An arginine stood out on the helical face of the target, a bacterial DUF86 domain-containing protein: both chains of the starting antibody Fv met it. Nothing here was measured; all structures and outcomes were computed.

Target: MQRDDSLLLDMLQAARQIREYTAGLQEADFLKSRRDQDAVLLQFTVLGEMAKRVSPEFRNTHPKIPWRKIMGFRNVVVHDYFQVDVHRGWKIASRDIPELIKALEPLVPPESLV

Starting Fv: VH: QVQLVQSGAEVKKPGSSVKVSCKASGGSLSKQGVSWVRQAPGQGLEWMGWIFLHVGYTNYAQKFQGRVIITADESSNTAYMELNSLKSEDTAVYYCAKGADDPSGKYLNFFLLGFDIWGQGTMVTVSS VL: DIVLTQTPLSLPVSLGDQASISCRSSQSLVDSSGNNFLHWYLQKPGQSPKLLIYKASNRASGVPDRFSGSGSGTDFTLKISRVEAEDLGVYFCSQSLSLFPLTFGAGTKLELK

A model of the two together, with the target as the first chain:
């Protein structure tokens, strides 16, 4: 079982990877790039799974992190059709992810301490 | 160095199923992507699907949707491909292949690199 | 699906010849960062494919410098400056720009005249 601080580090790294994938893009660029859409979707899935694995105790003591919202990021896939709601995916990547990074950074020890 | 070792050849009847295993040694697959690719005799390569073992994330080629099931057992460092409702056209060598290591050291970045390690292949023959 | 068309399908050579294999994509394989997601493999008789070139022009580890890849967008070329016996087999291009599905060219068989 992975510890909460290691799970938080995984979440932060996934969020930072989304920022890298979308760096320098406008929404129109993202809408035209299936590769960037798929890369972001994978990281949403990682974020949600790691958030589920964080202990209930940690989640309850850190309510400023939107745990349920994070678990829902991968829902940009339209169920039963395997299509991506790319506009919603862009909004999450450009709006929610920067705020999530800010919330996670003070909770994660420096990588040299992990 | 990671090596992928697949289960042995199989002879199957039409309508049956086959499950091929792909076990890694010399390294962990836990934060890796594994693809399944097949090659009919004398033919080219056909990608079937992919799994990211750590979270169980799968994608399948549309041609195989509904017939292929790709799974993994992270604790045994093994991926599996099951193909159902076999037909003679499914006679092929089935390969597992690993995407290149994640540049960040934690996550597969399958958009950047090809398949750098392949299993030895598993011949599946479907005949009556 | 992204279709990759290789030419020629068969390339007879003598040892020491220069060889050139083309791969043409139905869609551009360049991403927003300028990377071309086109890869080359060699499959020798009775063996699994082996990665030669990734992202159009980068040689994989252990691949001799007589192999070079070039091209961008939709047109890509693999060149072998001096063919050796160990280079014989089938060459495949592959794209990883689209995940659903990843696709391969039909192959080019490099064989002795």
């Amino acid at each position: 079982m992975q510890r909460d601080d290691s799970l938080l580090l995984d979440m932060l790294q996934a969020a930072r990877q989304i920022r890298e994938y979308t760096a320098g893009l406008q929404e129109a660029d993202f809408l035209k790039s299936r590769r960037d859409q798929d890369a972001v979707l994978l990281q949403f899935t990682v974020l949600g799974e790691m958030a589920k694995r964080v202990s209930p105790e940690f989640r309850n003591t850190h309510p400023k992190i939107p745990w349920r919202k994070i678990m829902g990021f991968r829902n940009v896939v339209v169920h039963d059709y395997f299509q991506v709601d790319v506009h919603r995916g862009w909004k999450i990547a450009s709006r929610d992810i920067p705020e999530l990074i800010k919330a996670l950074e003070p909770l994660v020890p420096p990588e040299s301490l992990v | 160095q990671v090596q992928l070792v697949q289960s042995g050849a199989e002879v199957k009847k039409p309508g049956s199923s086959v499950k091929v295993s792909c076990k890694a040694s010399g390294g962990s697959l836990s934060k890796q992507g594994v693809s399944w690719v097949r090659q009919a005799p004398g033919q080219g390569l056909e990608w079937m699907g992919w799994i990211f073992l750590h979270v169980g994330y799968t994608n399948y080629a549309q041609k195989f949707q509904g017939r292929v099931i790709i799974t993994a057992d992270e604790s045994s460092n093994t991926a599996y491909m099951e193909l159902n409702s076999l037909k003679s056209e499914d006679t092929a060598v089935y390969y597992c292949a690993k995407g290149a290591d994640d540049p960040s050291g934690k996550y597969l970045n399958f958009f950047l690199l090809g398949f750098d390690i392949w299993g030895q292949g598993t011949m599946v023959t479907v005949s009556s | 699906d992204i279709v990759l068309t290789q030419t020629p399908l068969s390339l007879p050579v003598s040892l020491g010849d220069q060889a050139s294999i083309s791969c043409r994509s139905s869609q551009s394989l360049v991403d927003s960062s300028g990377n071309n997601f086109l890869h080359w493999y060699l499959q020798k008789p009775g063996q699994s494919p082996k990665l030669l070139i990734y992202k159009a022009s980068n040689r994989a580890s252990g691949v001799p410098d007589r192999f070079s890849g070039s091209g961008s967008g939709t047109d890509f070329t693999l060149k072998i400056s001096r063919v050796e016996a160990e280079d014989l087999g089938v060459y495949f291009c592959s794209q990883s720009l689209s995940l659903f599905p990843l696709t391969f060219g039909a192959g080019t068989k490099l064989e002795l005249k």

Binder residues carry HC (heavy chain) or LC (light chain), numbered sequentially along each chain; unprefixed residues are the target's. That arginine, Arg35, initially paired with LC Asp31 and lay against HC Leu112 and LC Phe37. Each step edited the reference, the best design so far.

The first step was HC L108G + LC S96W. In CDR-H3, HC Leu108 had grazed Leu42; in CDR-L3, LC Ser96 had no stable contact. The pair was expected to strengthen the complex and became the reference. The glycine made no lasting contact and the tryptophan only brushed Arg35, so contacts hardly explained the gain.

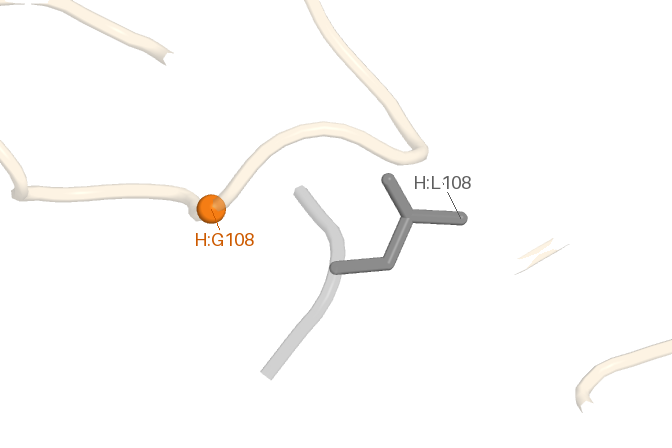
HC L108G, with no target residue near enough to draw; close-ups show old side chains gray, new ones orange and target residues blue. Dashes in these pictures mark polar contacts in a single prediction; the text counts only contacts that most of the models share.

LC D31G removed a CDR-L1 aspartate that by now had no steady partner. The variant was predicted to bind less tightly than the reference. The glycine found no partner either, although LC Ser32 gained a hydrogen bond to Asp36. Perhaps the aspartate's charge had helped near Arg35.

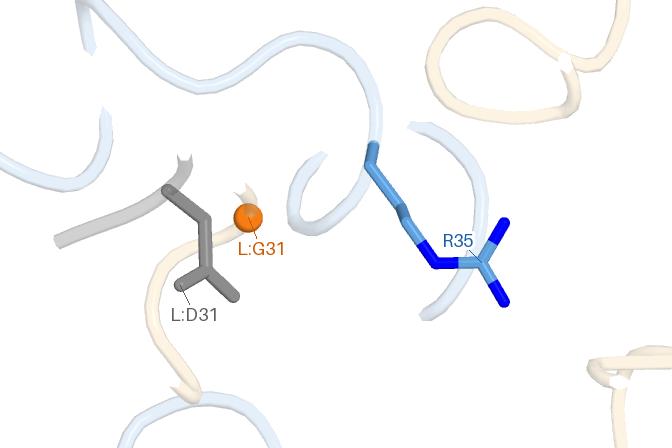
LC D31G beside Arg35.

HC Y107I + LC F37Y + LC S98N changed residues that, respectively, lay against Tyr21, lay against Arg35 and skimmed Arg34. Modelled binding was about unchanged, and the reference stayed. The isoleucine met Asp10 and Val46 and hydrogen-bonded to Gln43 through backbone, the tyrosine kept Arg35, and the asparagine grazed it. HC Trp50 left Leu42, so gains and losses may have cancelled.

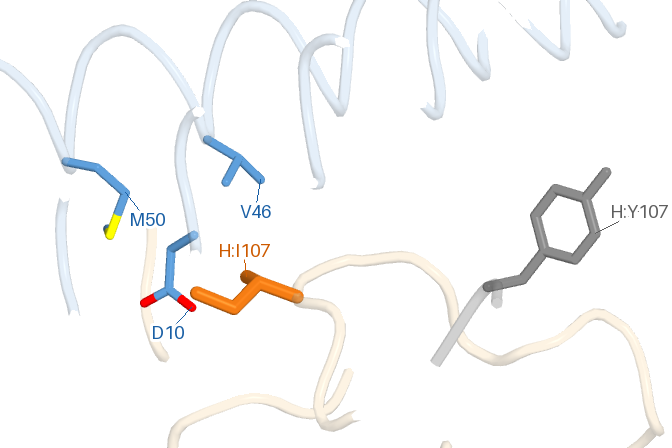
HC Y107I with Asp10, Val46 and Met50.

LC L99R replaced a CDR-L3 leucine resting on Arg35. The predicted grip loosened sharply. No reliable pose emerged, but a positive charge beside Arg34 and Arg35 was plausibly repelled.

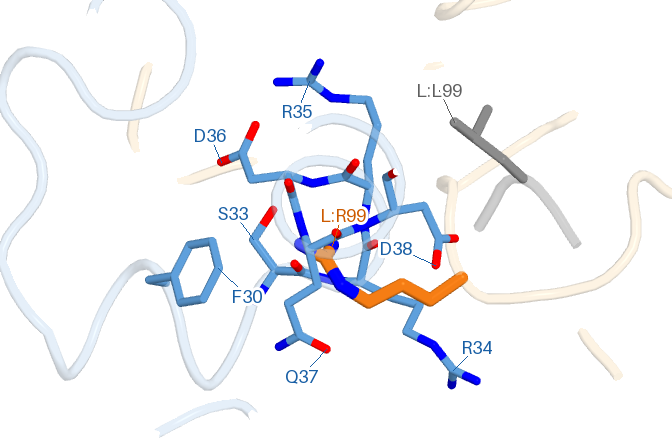
LC L99R on the earlier pose, near Arg34, Arg35 and Asp38.

Next came HC H54F + LC F37Y + LC L97M. In CDR-H2, HC His54 had touched Met50 and made a backbone hydrogen bond with Arg53; LC Phe37 lay on Arg35, which LC Leu97 grazed. The set was expected to strengthen the complex and was carried forward. The pose shifted, and HC Phe54 kept the histidine's contacts while adding Val46 and Glu49. The LC contacts at the edited positions held, so the larger nonpolar ring was the likeliest contributor, though it was not isolated.

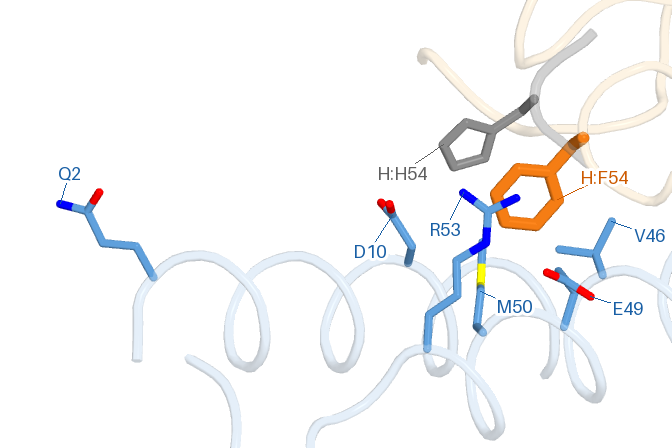
HC H54F among Val46, Glu49, Met50 and Arg53.

HC Y57I + HC Y107D + LC S98F followed. HC Tyr57 had rested on Phe82, HC Tyr107 had covered Asp10, Val46 and Met50, and LC Ser98 had hydrogen-bonded to Asp38. The variant was predicted to bind far less tightly and could not be placed reliably. Losing both rings and bringing an acid toward Asp10 were possible causes.

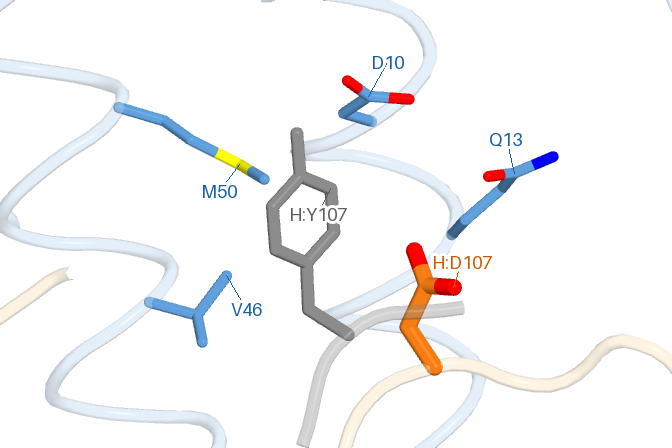
HC Y107D on the earlier pose, near Asp10, Val46 and Met50.

LC P101D replaced a CDR-L3 proline with no stable target contact. Computed binding improved, making this the reference. The aspartate also stayed off the target, but HC Tyr57 moved from Phe82 to Leu42 and Val78, and HC Val55 gained a backbone hydrogen bond with Arg74. The effect seemed indirect, perhaps through loop shape.

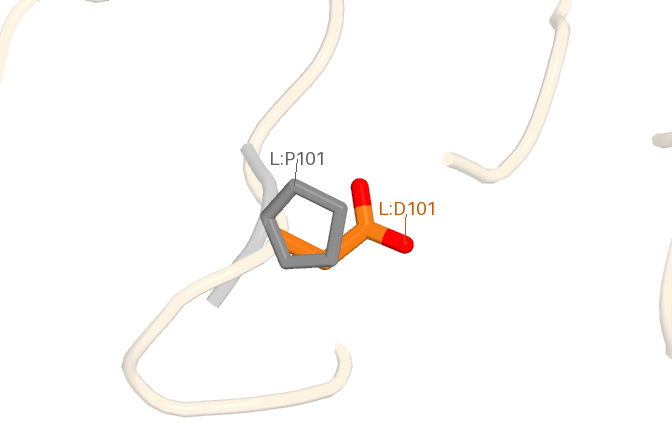
LC P101D, with no target residue near enough to draw.

HC S104Y + HC L112D + HC D116E altered CDR-H3. Of the old residues, only HC Leu112 had a steady contact, with Tyr21. The predicted grip tightened, and all three edits were kept. HC Asp112 hydrogen-bonded to Tyr21 and formed a salt bridge with Arg35, HC Tyr104 made a backbone hydrogen bond with Gln13, and HC Glu116 had no partner. HC Gly108 also gained a backbone bond with Gln43. A carboxylate suited the neighbouring hydroxyl and guanidinium, probably explaining part of the gain.

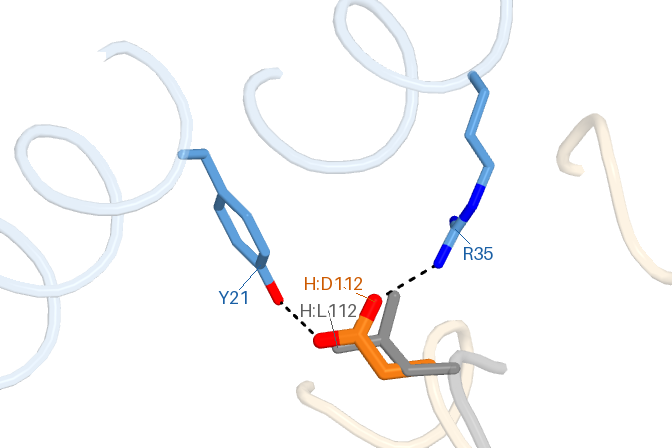
HC L112D with Tyr21 and Arg35.

In HC F52L + HC Y57E + HC G108R, the phenylalanine had covered Leu42 and Val46, the tyrosine had covered Leu42, Thr45, Val77 and Val78, and the glycine had bonded to Gln43. The set was expected to weaken the complex. The pose shifted, leaving the leucine and glutamate only glancing contacts. HC Arg108 paired with Glu20, apparently too little to repay the lost nonpolar packing.

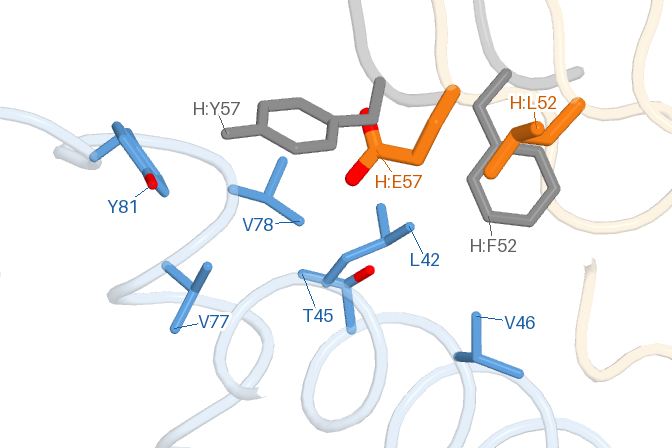
HC Y57E + HC F52L over Leu42, Thr45, Val46, Val77 and Val78.

HC G108A added just a methyl group to the glycine bonded to Gln43. The variant was predicted to bind less tightly. The alanine touched Leu42, but the Gln43 bond disappeared and HC Tyr57 left Leu42, Thr45 and Val77. Even a small side chain seemed to disturb the loop's seating.

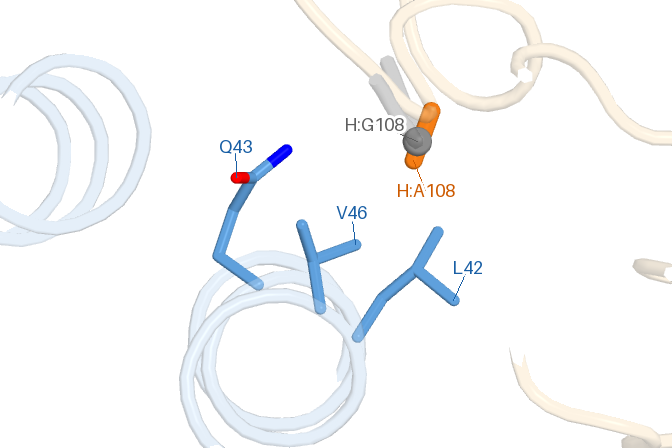
HC G108A near Leu42, Gln43 and Val46.

HC D112K + LC S32D replaced the aspartate holding Tyr21 and Arg35, and a serine that touched Leu25 and hydrogen-bonded to Asp36. Modelled binding was severely impaired. The lysine only skimmed Tyr21 and Arg35, and the new aspartate skimmed Asp29 and Lys32. Each edit brought like charges together, so either could have been responsible.

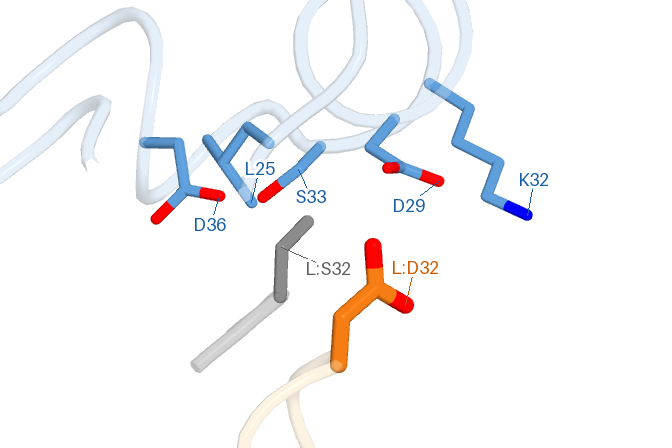
LC S32D near Leu25, Asp29, Lys32 and Asp36.

HC F54K + LC M97R + LC L99Y changed residues lying, respectively, on Glu49, Met50 and Arg53, on Arg35, and on Asp38. The predicted grip loosened greatly. In a shifted pose, the lysine paired with Asp10 and kept only Met50, the arginine grazed Arg35, and the tyrosine spread over Arg35, Asp38 and Ala39. The lost ring and added positive charge near Arg35 probably outweighed these new contacts.

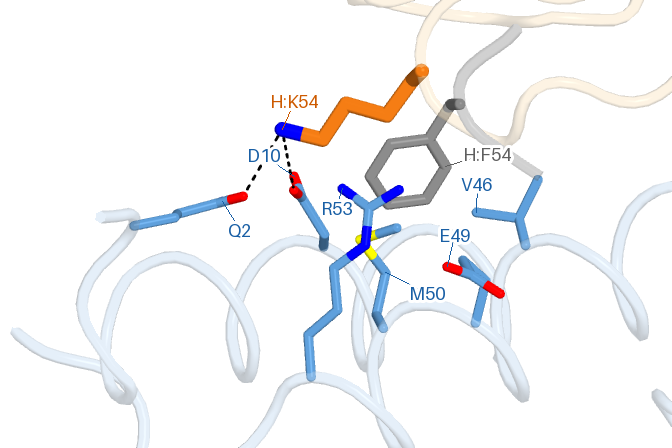
HC F54K with Asp10, Glu49, Met50 and Arg53.

HC F54Q + HC V55D + LC L99N put polar groups in place of the ring on Met50, a valine against Thr45 and the leucine on Asp38. The set was expected to weaken the complex severely. No trustworthy pose resulted; losing so much nonpolar surface was a plausible cause.

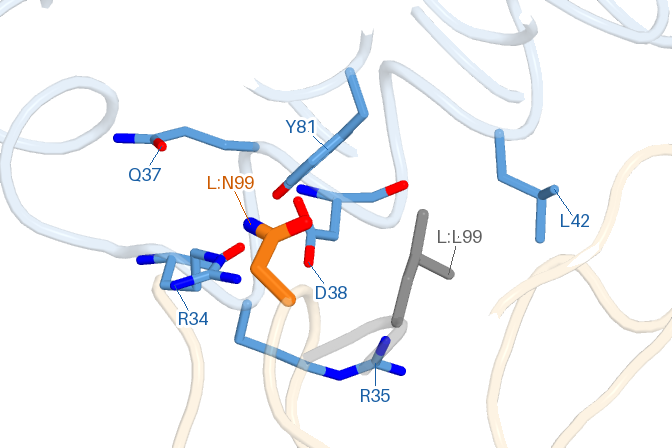
LC L99N on the earlier pose, near Arg35, Asp38 and Leu42.

HC F54R + HC Y107M + HC F110L removed the rings lying, respectively, on Glu49, Met50 and Arg53, on Asp10, Val46 and Met50, and on Leu42. The variant was predicted to bind far less tightly. The arginine paired with Asp10, while neither methionine nor leucine held a contact. Again, a salt bridge seemed a poor substitute for aromatic packing.

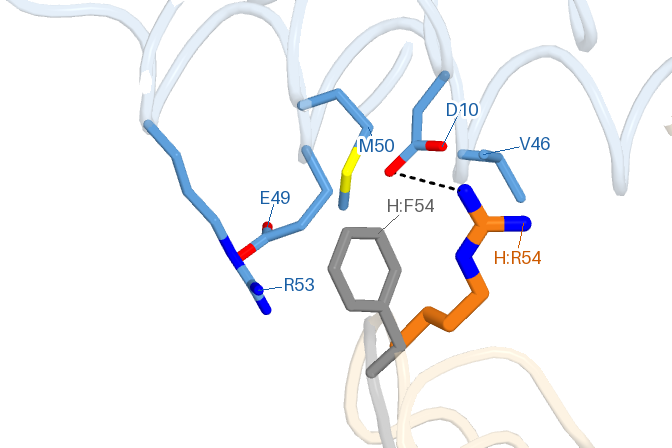
HC F54R with Asp10, Glu49, Met50 and Arg53.

LC S32G trimmed the serine that touched Leu25 and bonded to Asp36. Computed binding was about the same, and the reference stayed. The glycine retained the backbone hydrogen bond with Asp36, suggesting that the side chain added little.

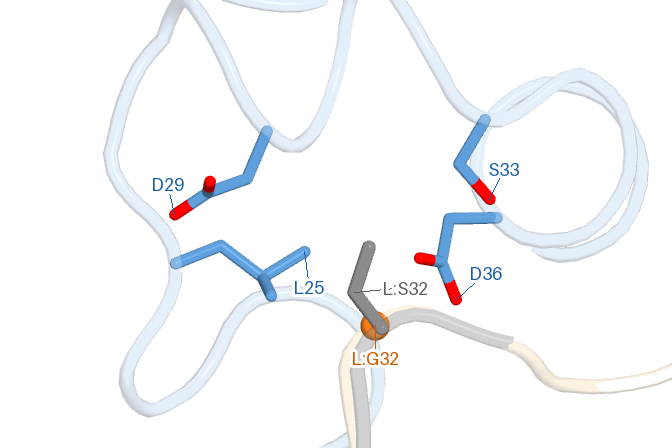
LC S32G near Leu25 and Asp36.

HC D112M + LC Y37V + LC F100W replaced the aspartate holding Tyr21 and Arg35, the tyrosine on Arg35, and a phenylalanine against Tyr81 and Phe82. The predicted grip loosened. The valine and tryptophan kept their predecessors' partners, but the methionine only brushed Arg35, pointing to the lost salt bridge and hydrogen bond as the likely cost.

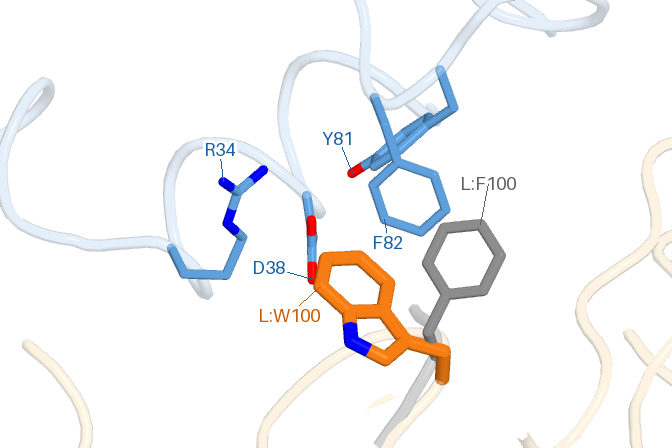
LC F100W with Tyr81 and Phe82.

The best design carried HC H54F + S104Y + L108G + L112D + D116E and LC F37Y + S96W + L97M + P101D. It had a confidently modelled interface and was predicted to bind far better than the start.

Final Fv: VH: QVQLVQSGAEVKKPGSSVKVSCKASGGSLSKQGVSWVRQAPGQGLEWMGWIFLFVGYTNYAQKFQGRVIITADESSNTAYMELNSLKSEDTAVYYCAKGADDPYGKYGNFFDLGFEIWGQGTMVTVSS VL: DIVLTQTPLSLPVSLGDQASISCRSSQSLVDSSGNNYLHWYLQKPGQSPKLLIYKASNRASGVPDRFSGSGSGTDFTLKISRVEAEDLGVYFCSQWMSLFDLTFGAGTKLELK

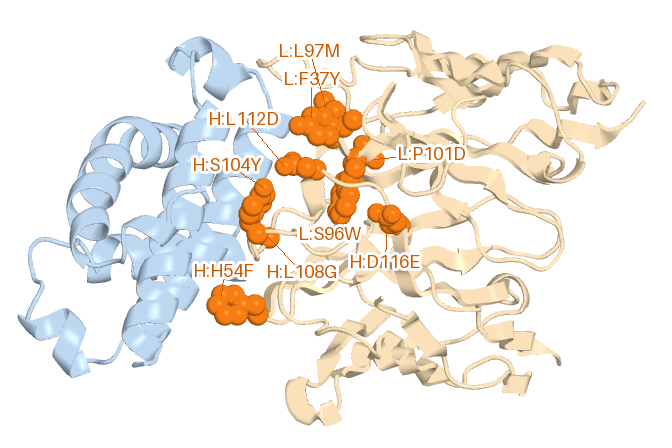
The final complex, with the target pale blue, the binder pale orange and side chains changed from the start as orange spheres.

Overall, the predictions favored aromatic side chains at HC 52, 54, 57, 107 and 110, covering the surface around Leu42, Val46, Met50 and Val78, although isoleucine at HC 107 was tolerated in an earlier pose. They favored aspartate at HC 112 for Tyr21 and Arg35, with LC Asp31 nearby and leucine at LC 99 against Asp38. Single edits supported glycine at HC 108 and aspartate at LC 101, while most other preferences rested on combined edits. The models argued against positive charge near Arg35, an acid at LC 32 beside Asp29 and Asp36, and trading aromatic packing for salt bridges to Asp10 or Glu20.